User: The target is a gammaproteobacterial protein containing an antitoxin Xre/MbcA/ParS-like toxin-binding domain.

Target sequence: MSDDKQQQALTDITRAVMNLLENWKLDNSTMHEILAMPKEVRPRNFAHFRAGKAVFPNDPNVLRRSQYLLRIADALRTAYPMNPKMSGRWIHQPQRRFGGRTPISMILDQGETGLVTVLSELDCTFAWDCTGSRAVSAAK

Starting nanobody sequence: EVQLVESGGGLVQAGGSLGLSCSASGLRFIMTFMGWYRQAPGKQREFVARISLLGKTNYADTVKGRFTISRDNAKNTVYLQMNSLKPEDTAVYYCSSESLLEPDYWGQGTLVTVSS

Modelled complex:
């Protein structure tokens, strides 16, 4: 990928993920942890990401975390197409399938594994409900 | 497995219009650039159009003003609307995806023939 395409990809990813994490009402320190930001990135740098004045580092861990976060958001949007606020509420609500833990606490405690677990439960749960299974049918 | 499947190719008279689409499966559009390239017989594959994750577009000079790329992330589909077609636009058109996290993927191509 050329440097220009790489920079545009990082710009788009940064804006999309920042919009998501803002909608989830997370503070900068929590965003830093969830994204596995390298120590060189400080929580105060998030003001620059938010304003479009800087992009996320081209770091594989940050990019994988970003991808899982956006996939989780997409799954929630698919499941609740008429309720855009449900993404922000769901991520903070205790869930029986997580033993009474919130999805956000799973992500904070387990990092990337937590992201995968949350995404897998969303894919499985909504697939069932909708074909039931309208979420799976829509995805296919 | 990732598949990109182009459709909408065919024969059209010069000055006409044609719409191409590219359906993606096994790939989430969320983190990808989507693009169109073309290859005329005996020539190198050339860039036609690209659309970023958030919808920023770029075009080759030879198609600017005539072609429009768009994407529908809910349908995992990218489109190329081709207007004012010329015989020089005759080629196999390929859909592509590029991302920072995954290999580049290519469709099998769809033939567009513009007759004079």
């Amino acid at each position: 990928m050329s440097d220009d395409k790489q920079q545009q990809a990082l710009t788009d990813i940064t804006r999309a993920v920042m919009n998501l994490l803002e909608n989830w009402k997370l503070d900068n320190s929590t965003m830093h942890e969830i994204l596995a930001m390298p120590k060189e990135v400080r929580p105060r740098n998030f003001a620059h990401f938010r304003a479009g004045k800087a992009v996320f580092p081209n770091d594989p861990n940050v990019l994988r975390r970003s991808q899982y976060l956006l996939r989780i958001a997409d799954a929630l949007r698919t499941a609740y197409p008429m309720n855009p606020k449900m993404s922000g509420r769901w991520i903070h609500q205790p869930q029986r399938r997580f033993g009474g833990r919130t999805p956000i606490s799973m992500i904070l405690d387990q990092g990337e594994t937590g992201l995968v677990t949350v995404l897998s439960e969303l894919d499985c749960t909504f697939a069932w409900d909708c074909t039931g299974s309208r979420a799976v049918s829509a995805a296919k | 497995e990732v598949q990109l499947v182009e459709s909408g190719g065919g024969l059209v008279q010069a000055g006409g219009s044609l719409g191409l689409s590219c359906s993606a499966s096994g790939l989430r559009f969320i983190m990808t650039f989507m693009g169109w390239y073309r290859q005329a017989p005996g020539k190198q594959r050339e860039f036609v159009a690209r659309i970023s994750l958030l919808g920023k577009t770029n075009y080759a000079d030879t198609v600017k003003g005539r072609f429009t790329i768009s994407r529908d992330n809910a349908k995992n589909t990218v489109y190329l609307q081709m207007n004012s077609l010329k015989p020089e636009d005759t080629a196999v058109y390929y859909c592509s995806s590029e991302s920072l996290l995954e290999p580049d993927y290519w469709g099998q191509g769809t033939l567009v023939t513009v007759s004079s």

How does the nanobody sit?

Advisor: Every structure and binding effect here is computed, not measured. Numbering runs sequentially along each chain, with no antibody scheme.

The nanobody covers a mostly helical surface. In CDR1, R28 forms a salt bridge with target D74 but lies near the like-charged R71, while I30, M31 and F33 rest against the helices. In CDR2, S52 and the backbones of L53 and L54 hydrogen-bond to target D12, and R50 lies against target K5. In CDR3, E98 forms a salt bridge with that lysine, and L100 and L101 gather around target L63.

User: True or false: R50Y strengthens predicted binding.

Advisor: True, by a large margin. Tyrosine keeps the contact with target K5 without placing a positive charge beside it, which probably relieves repulsion. This variant becomes the best design so far.

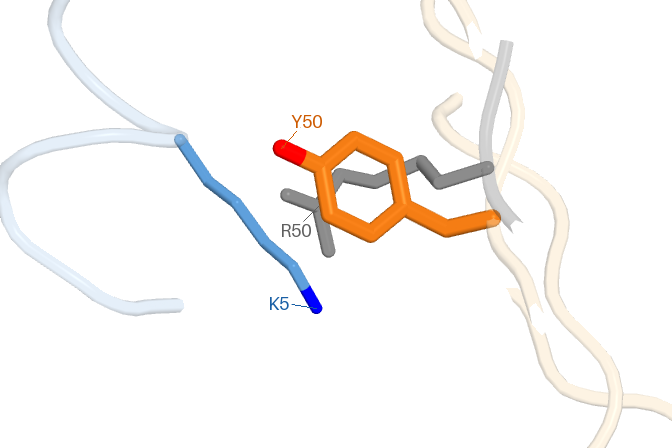
R50Y beside target K5, with the old side chain gray, the new one orange and target residues blue. In every panel, a dashed line is a polar contact in that particular model; only those that persist from model to model count as bonds in the text.

User: Does S99A weaken or strengthen predicted binding?

Advisor: It weakens it sharply and is dropped. Either residue at this CDR3 position only grazes target M1, but the binder's L101 loses contact with target Q67. The loop may shift, though the contacts hardly explain so large a fall.

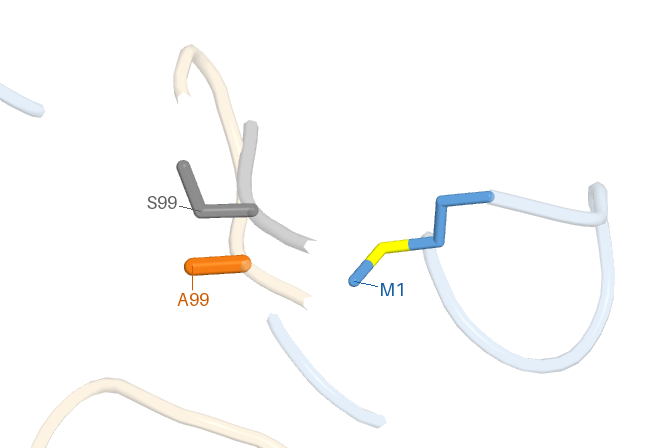
S99A near target M1.

User: In which direction do F33W, S52T and S99G push predicted binding?

Advisor: Steeply downward, so none is kept. Binder F33 lies against target K5, Q8 and A9, and S52 bonds to target D12. Larger side chains might crowd these spots, but the variant has no reliable placement in which to check.

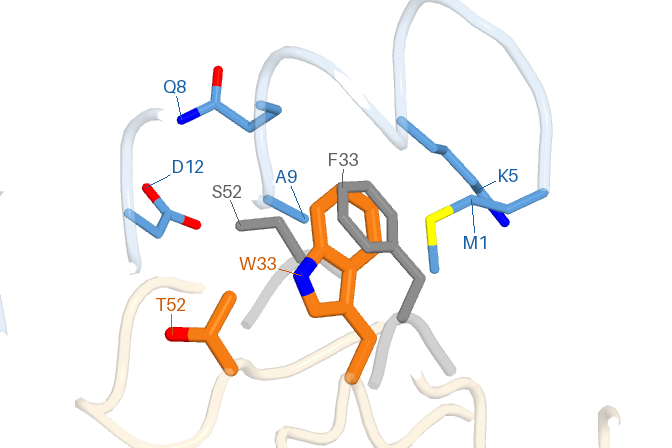
F33W and S52T with target K5, Q8, A9 and D12.

User: True or false: T32S, F33L and K56S improve predicted binding.

Advisor: True, and all three carry forward. Binder position 32 has no steady contact either way. L33 keeps target K5 but gives up Q8 and A9. S56 only brushes target Q8, where the lysine rested, and the binder's S52 now meets that glutamine. Smaller side chains may let CDR2 settle differently, but no single substitution can take the credit.

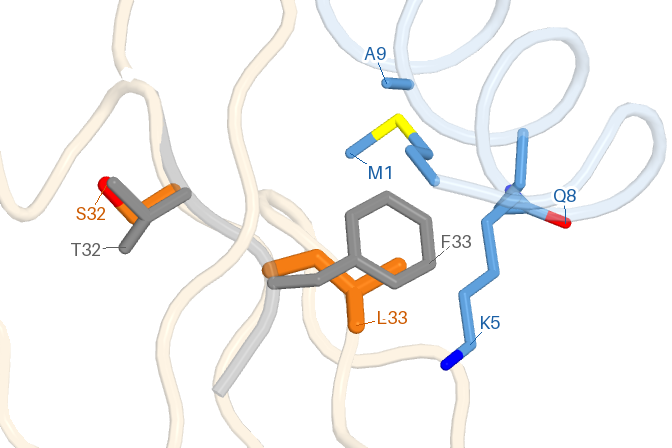
F33L and T32S with target K5, Q8 and A9.

User: Do I30L, S99Y and D104T weaken or strengthen the modelled interaction?

Advisor: They weaken it greatly and are discarded. L30 keeps target R71 but trades L70 for D74, a poorer partner for a hydrocarbon side chain. Y99 only skims target M1, L63 and Q67, and T104 loses a faint touch on M1. Binder R28 and L101 also leave target Q67, and L53 leaves target A9, suggesting a looser fit across the loops.

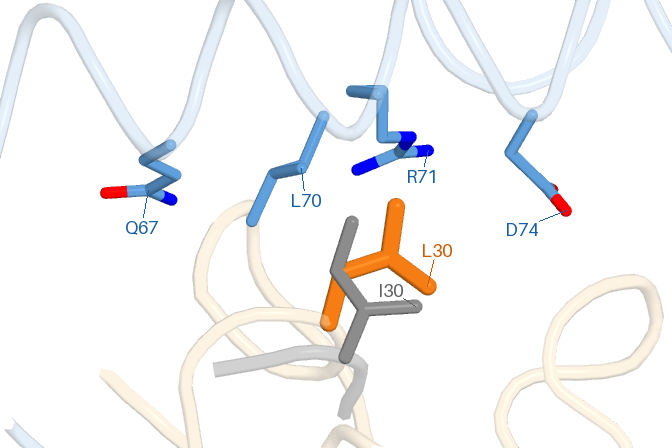
I30L with target Q67, L70, R71 and D74.

User: Which way does Y50R push predicted binding?

Advisor: Downward, so tyrosine stays. Arginine still touches target K5 but brings back the pairing of positive charges, which supports repulsion as the explanation at this position.

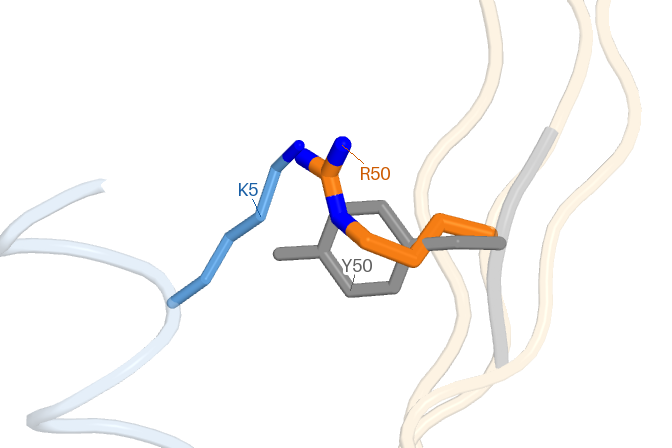
Y50R beside target K5.

User: True or false: I30P, L53E and L54V strengthen predicted binding.

Advisor: False; it gets much weaker, and they are dropped. In the best design so far, I30 touches target L70 and R71, while both leucines grip target D12 through backbone and side chain. The variant has no dependable binding position. Glutamate beside D12 could be repelled, and proline could reshape CDR1, but neither effect is isolated.

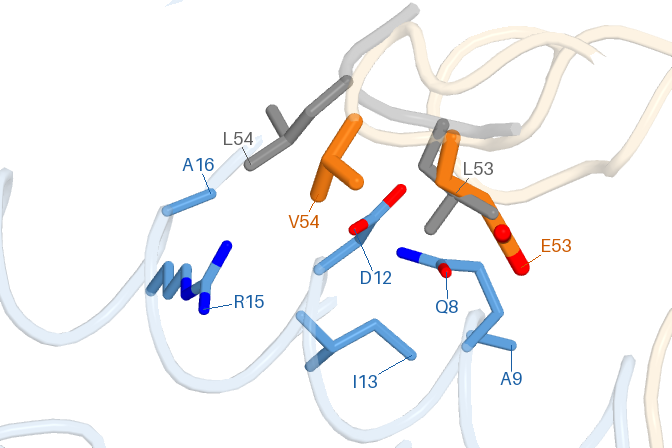
L53E and L54V overlaid on the earlier design's pose, near target D12, I13 and R15.

User: Do M31P, Y50R and S52Y weaken or strengthen predicted binding?

Advisor: They strengthen it, giving a new best design so far. P31 gives up methionine's contacts with target I13 and Q67, but CDR1 seems to rearrange: F29 gains target Q67 and Y68, and R28 leaves Q67, escapes the like-charge pairing with target R71 and bonds to it through the backbone.

Y52 trades serine's hydrogen bond to target D12 for contact with K5, while keeping Q8. R50 again puts a positive charge by that lysine, and the binder's Y37 loses a hydrogen bond to it. Since Y50R alone is unfavorable, the other two substitutions probably outweigh it.

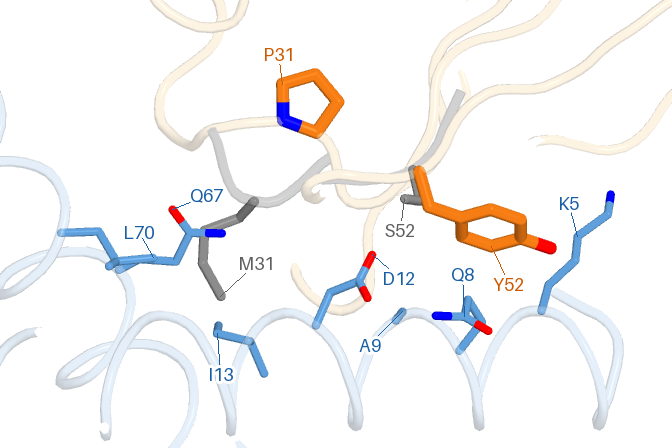
S52Y and M31P with target K5, Q8, D12, I13 and Q67.

User: In which direction do S56L, E98G and S99A move expected binding?

Advisor: Far downward, with no convincing complex, so they are left behind. Binder S56 and S99 have only glancing contacts, whereas E98 supplies the salt bridge to target K5, which glycine cannot make. That loss is a plausible cause, but S99A is already harmful alone in an earlier variant.

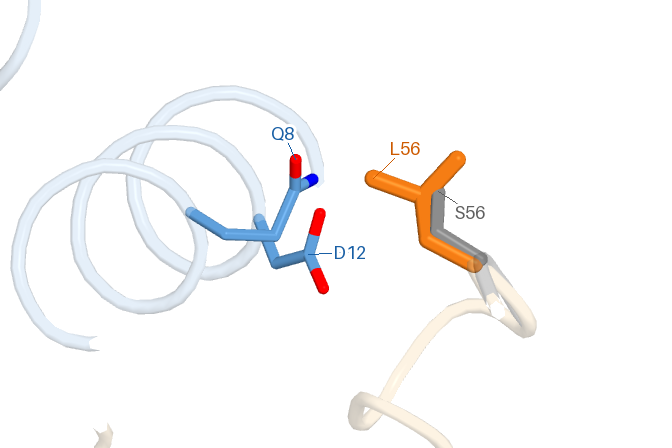
S56L overlaid on the earlier design's pose, near target Q8 and D12.

User: True or false: L33F, Y52S and S99G strengthen predicted binding.

Advisor: False; it is essentially unchanged, and the best design so far stands. F33 reaches target M1 and Q8 as well as K5. S52 gives up the ring's contacts with K5 and Q8 but regains the bond to target D12. G99 still grazes target M1, and binder E98 fits less closely against K5. The gains and losses may cancel.

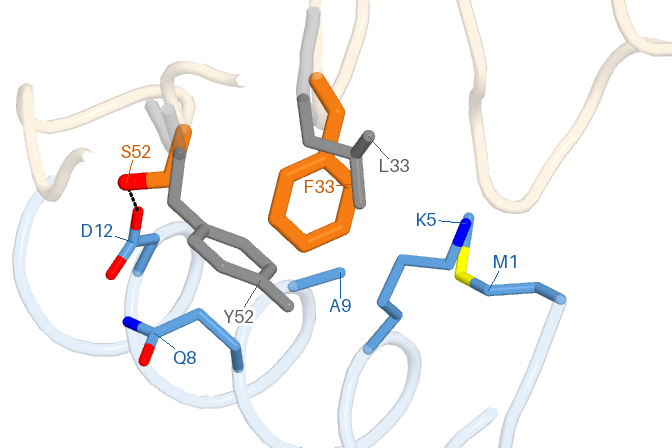
L33F and Y52S with target M1, K5, Q8 and D12.

User: Does R28K weaken or strengthen predicted binding?

Advisor: Neither; it holds about steady, and arginine stays. The hydrogen bond to target R71 comes from the binder's backbone, so lysine makes it too.

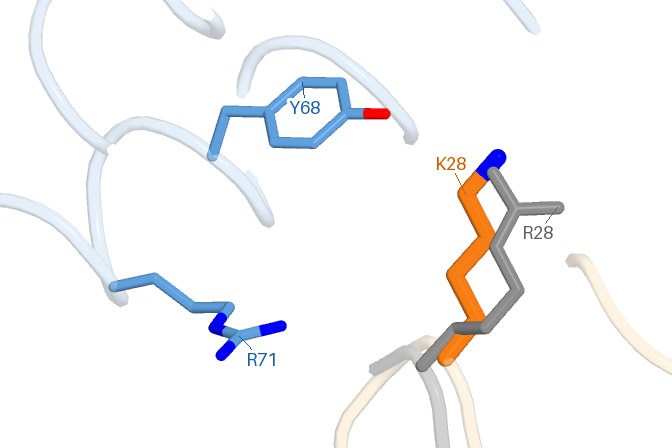
R28K with target Y68 and R71.

User: Where do R28F, F29N and L54F push predicted binding?

Advisor: A long way down, so they are not kept. F28 retains the backbone bond to target R71 and adds contact with it and Y68. However, N29 keeps only target Q67, losing the ring's contacts with R64 and Y68. F54 exchanges target R15 for A16 and loses its backbone bond to D12. Either loss could outweigh the new contacts.

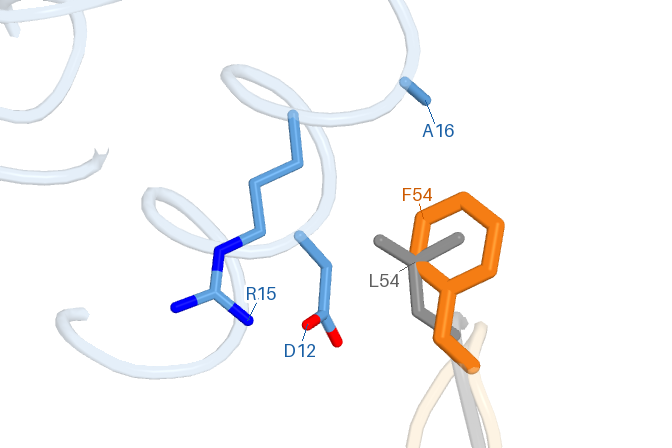
L54F with target D12, R15 and A16.

User: True or false: L33Y, Y52S and L53F improve predicted binding.

Advisor: False; it weakens, and they are set aside. Y33 adds target M1 and Q8 and bonds to the backbone of K5, while S52 trades K5 and Q8 for a bond to target D12. F53 reaches target A16 and L70 but loses its backbone bond to D12, and binder E98 sits less snugly against K5. Y52S also appears in a variant that holds steady, so suspicion falls more on the new rings, perhaps F53 with its lost bond.

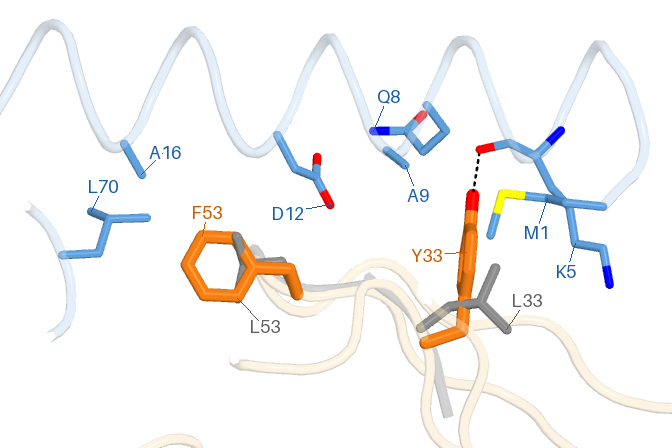
L53F and L33Y with target K5, Q8, D12, A16 and L70.

User: Do L53V, E98S and S99R weaken or strengthen modelled binding?

Advisor: They weaken it severely, leaving no trustworthy placement, and are dropped. Valine shortens a side chain that rests on target D12, serine removes the charge paired with target K5, and arginine adds bulk and positive charge where S99 just brushes target M1. Their separate effects are unknown.

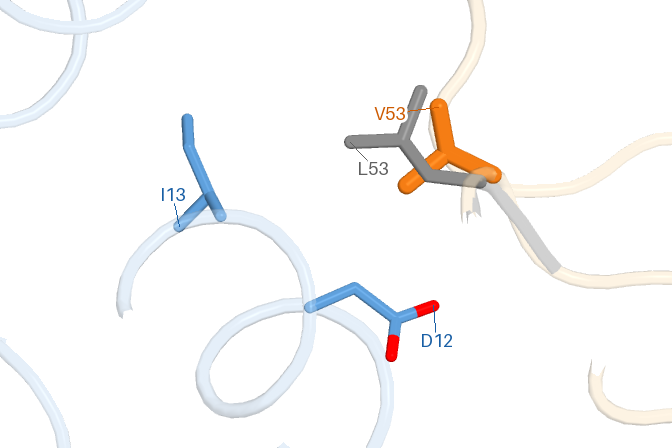
L53V overlaid on the earlier design's pose, near target D12 and I13.

User: In which direction do R28N, Y52D and L54Y push predicted binding?

Advisor: Sharply downward, so none carries forward. They replace binder residues that contact target R71, K5, Q8, D12 and R15. Aspartate at 52 might repel D12, and tyrosine at 54 might disturb the backbone bond, but the complex is too uncertain to show either.

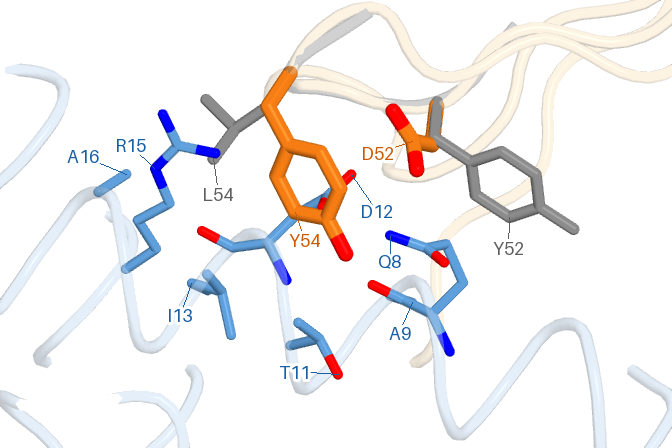
L54Y and Y52D overlaid on the earlier design's pose, near target Q8, D12 and R15.

User: Which design is best overall, and what does this target want?

Advisor: The best carries M31P, T32S, F33L, S52Y and K56S, with position 50 back to arginine. It is predicted to bind far better than the start, through a confidently modelled interface.

Its sequence: EVQLVESGGGLVQAGGSLGLSCSASGLRFIPSLMGWYRQAPGKQREFVARIYLLGSTNYADTVKGRFTISRDNAKNTVYLQMNSLKPEDTAVYYCSSESLLEPDYWGQGTLVTVSS

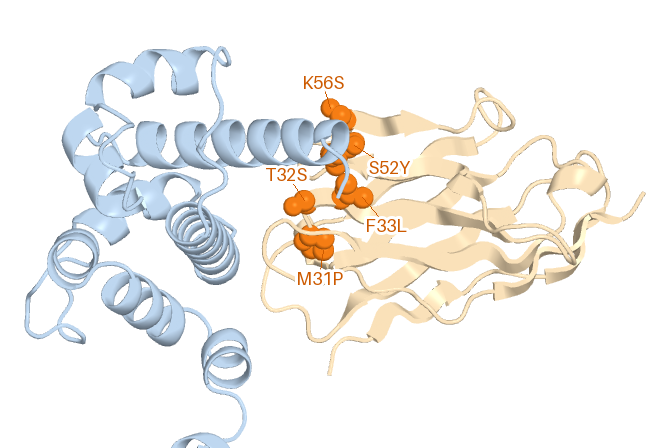
The final complex, with the target pale blue, the binder pale orange and side chains that differ from the start as orange spheres.

The predictions favor an acidic E98 paired with target K5, with binder L33 and Y52 alongside, although F33 with S52 does about as well in the variant carrying G99. Tyrosine beats arginine at 50 in both direct comparisons, but is untested alongside P31 and Y52.

At target D12, they favor leucines at 53 and 54 with their backbone hydrogen bonds intact. In CDR1, they favor the arrangement seen with P31: an aromatic F29 against target R64, Q67 and Y68, a backbone bond from I30 to Q67, and another from arginine or lysine at 28 to R71. The hydrophobic L100 and L101, never varied, cover the patch around target L63.

The predictions argue against alanine at 99, despite that position's slight contact, and against a positive charge beside target K5. Replacing E98, F29, I30, L53 or L54 also looks risky, though that evidence comes only from combined substitutions.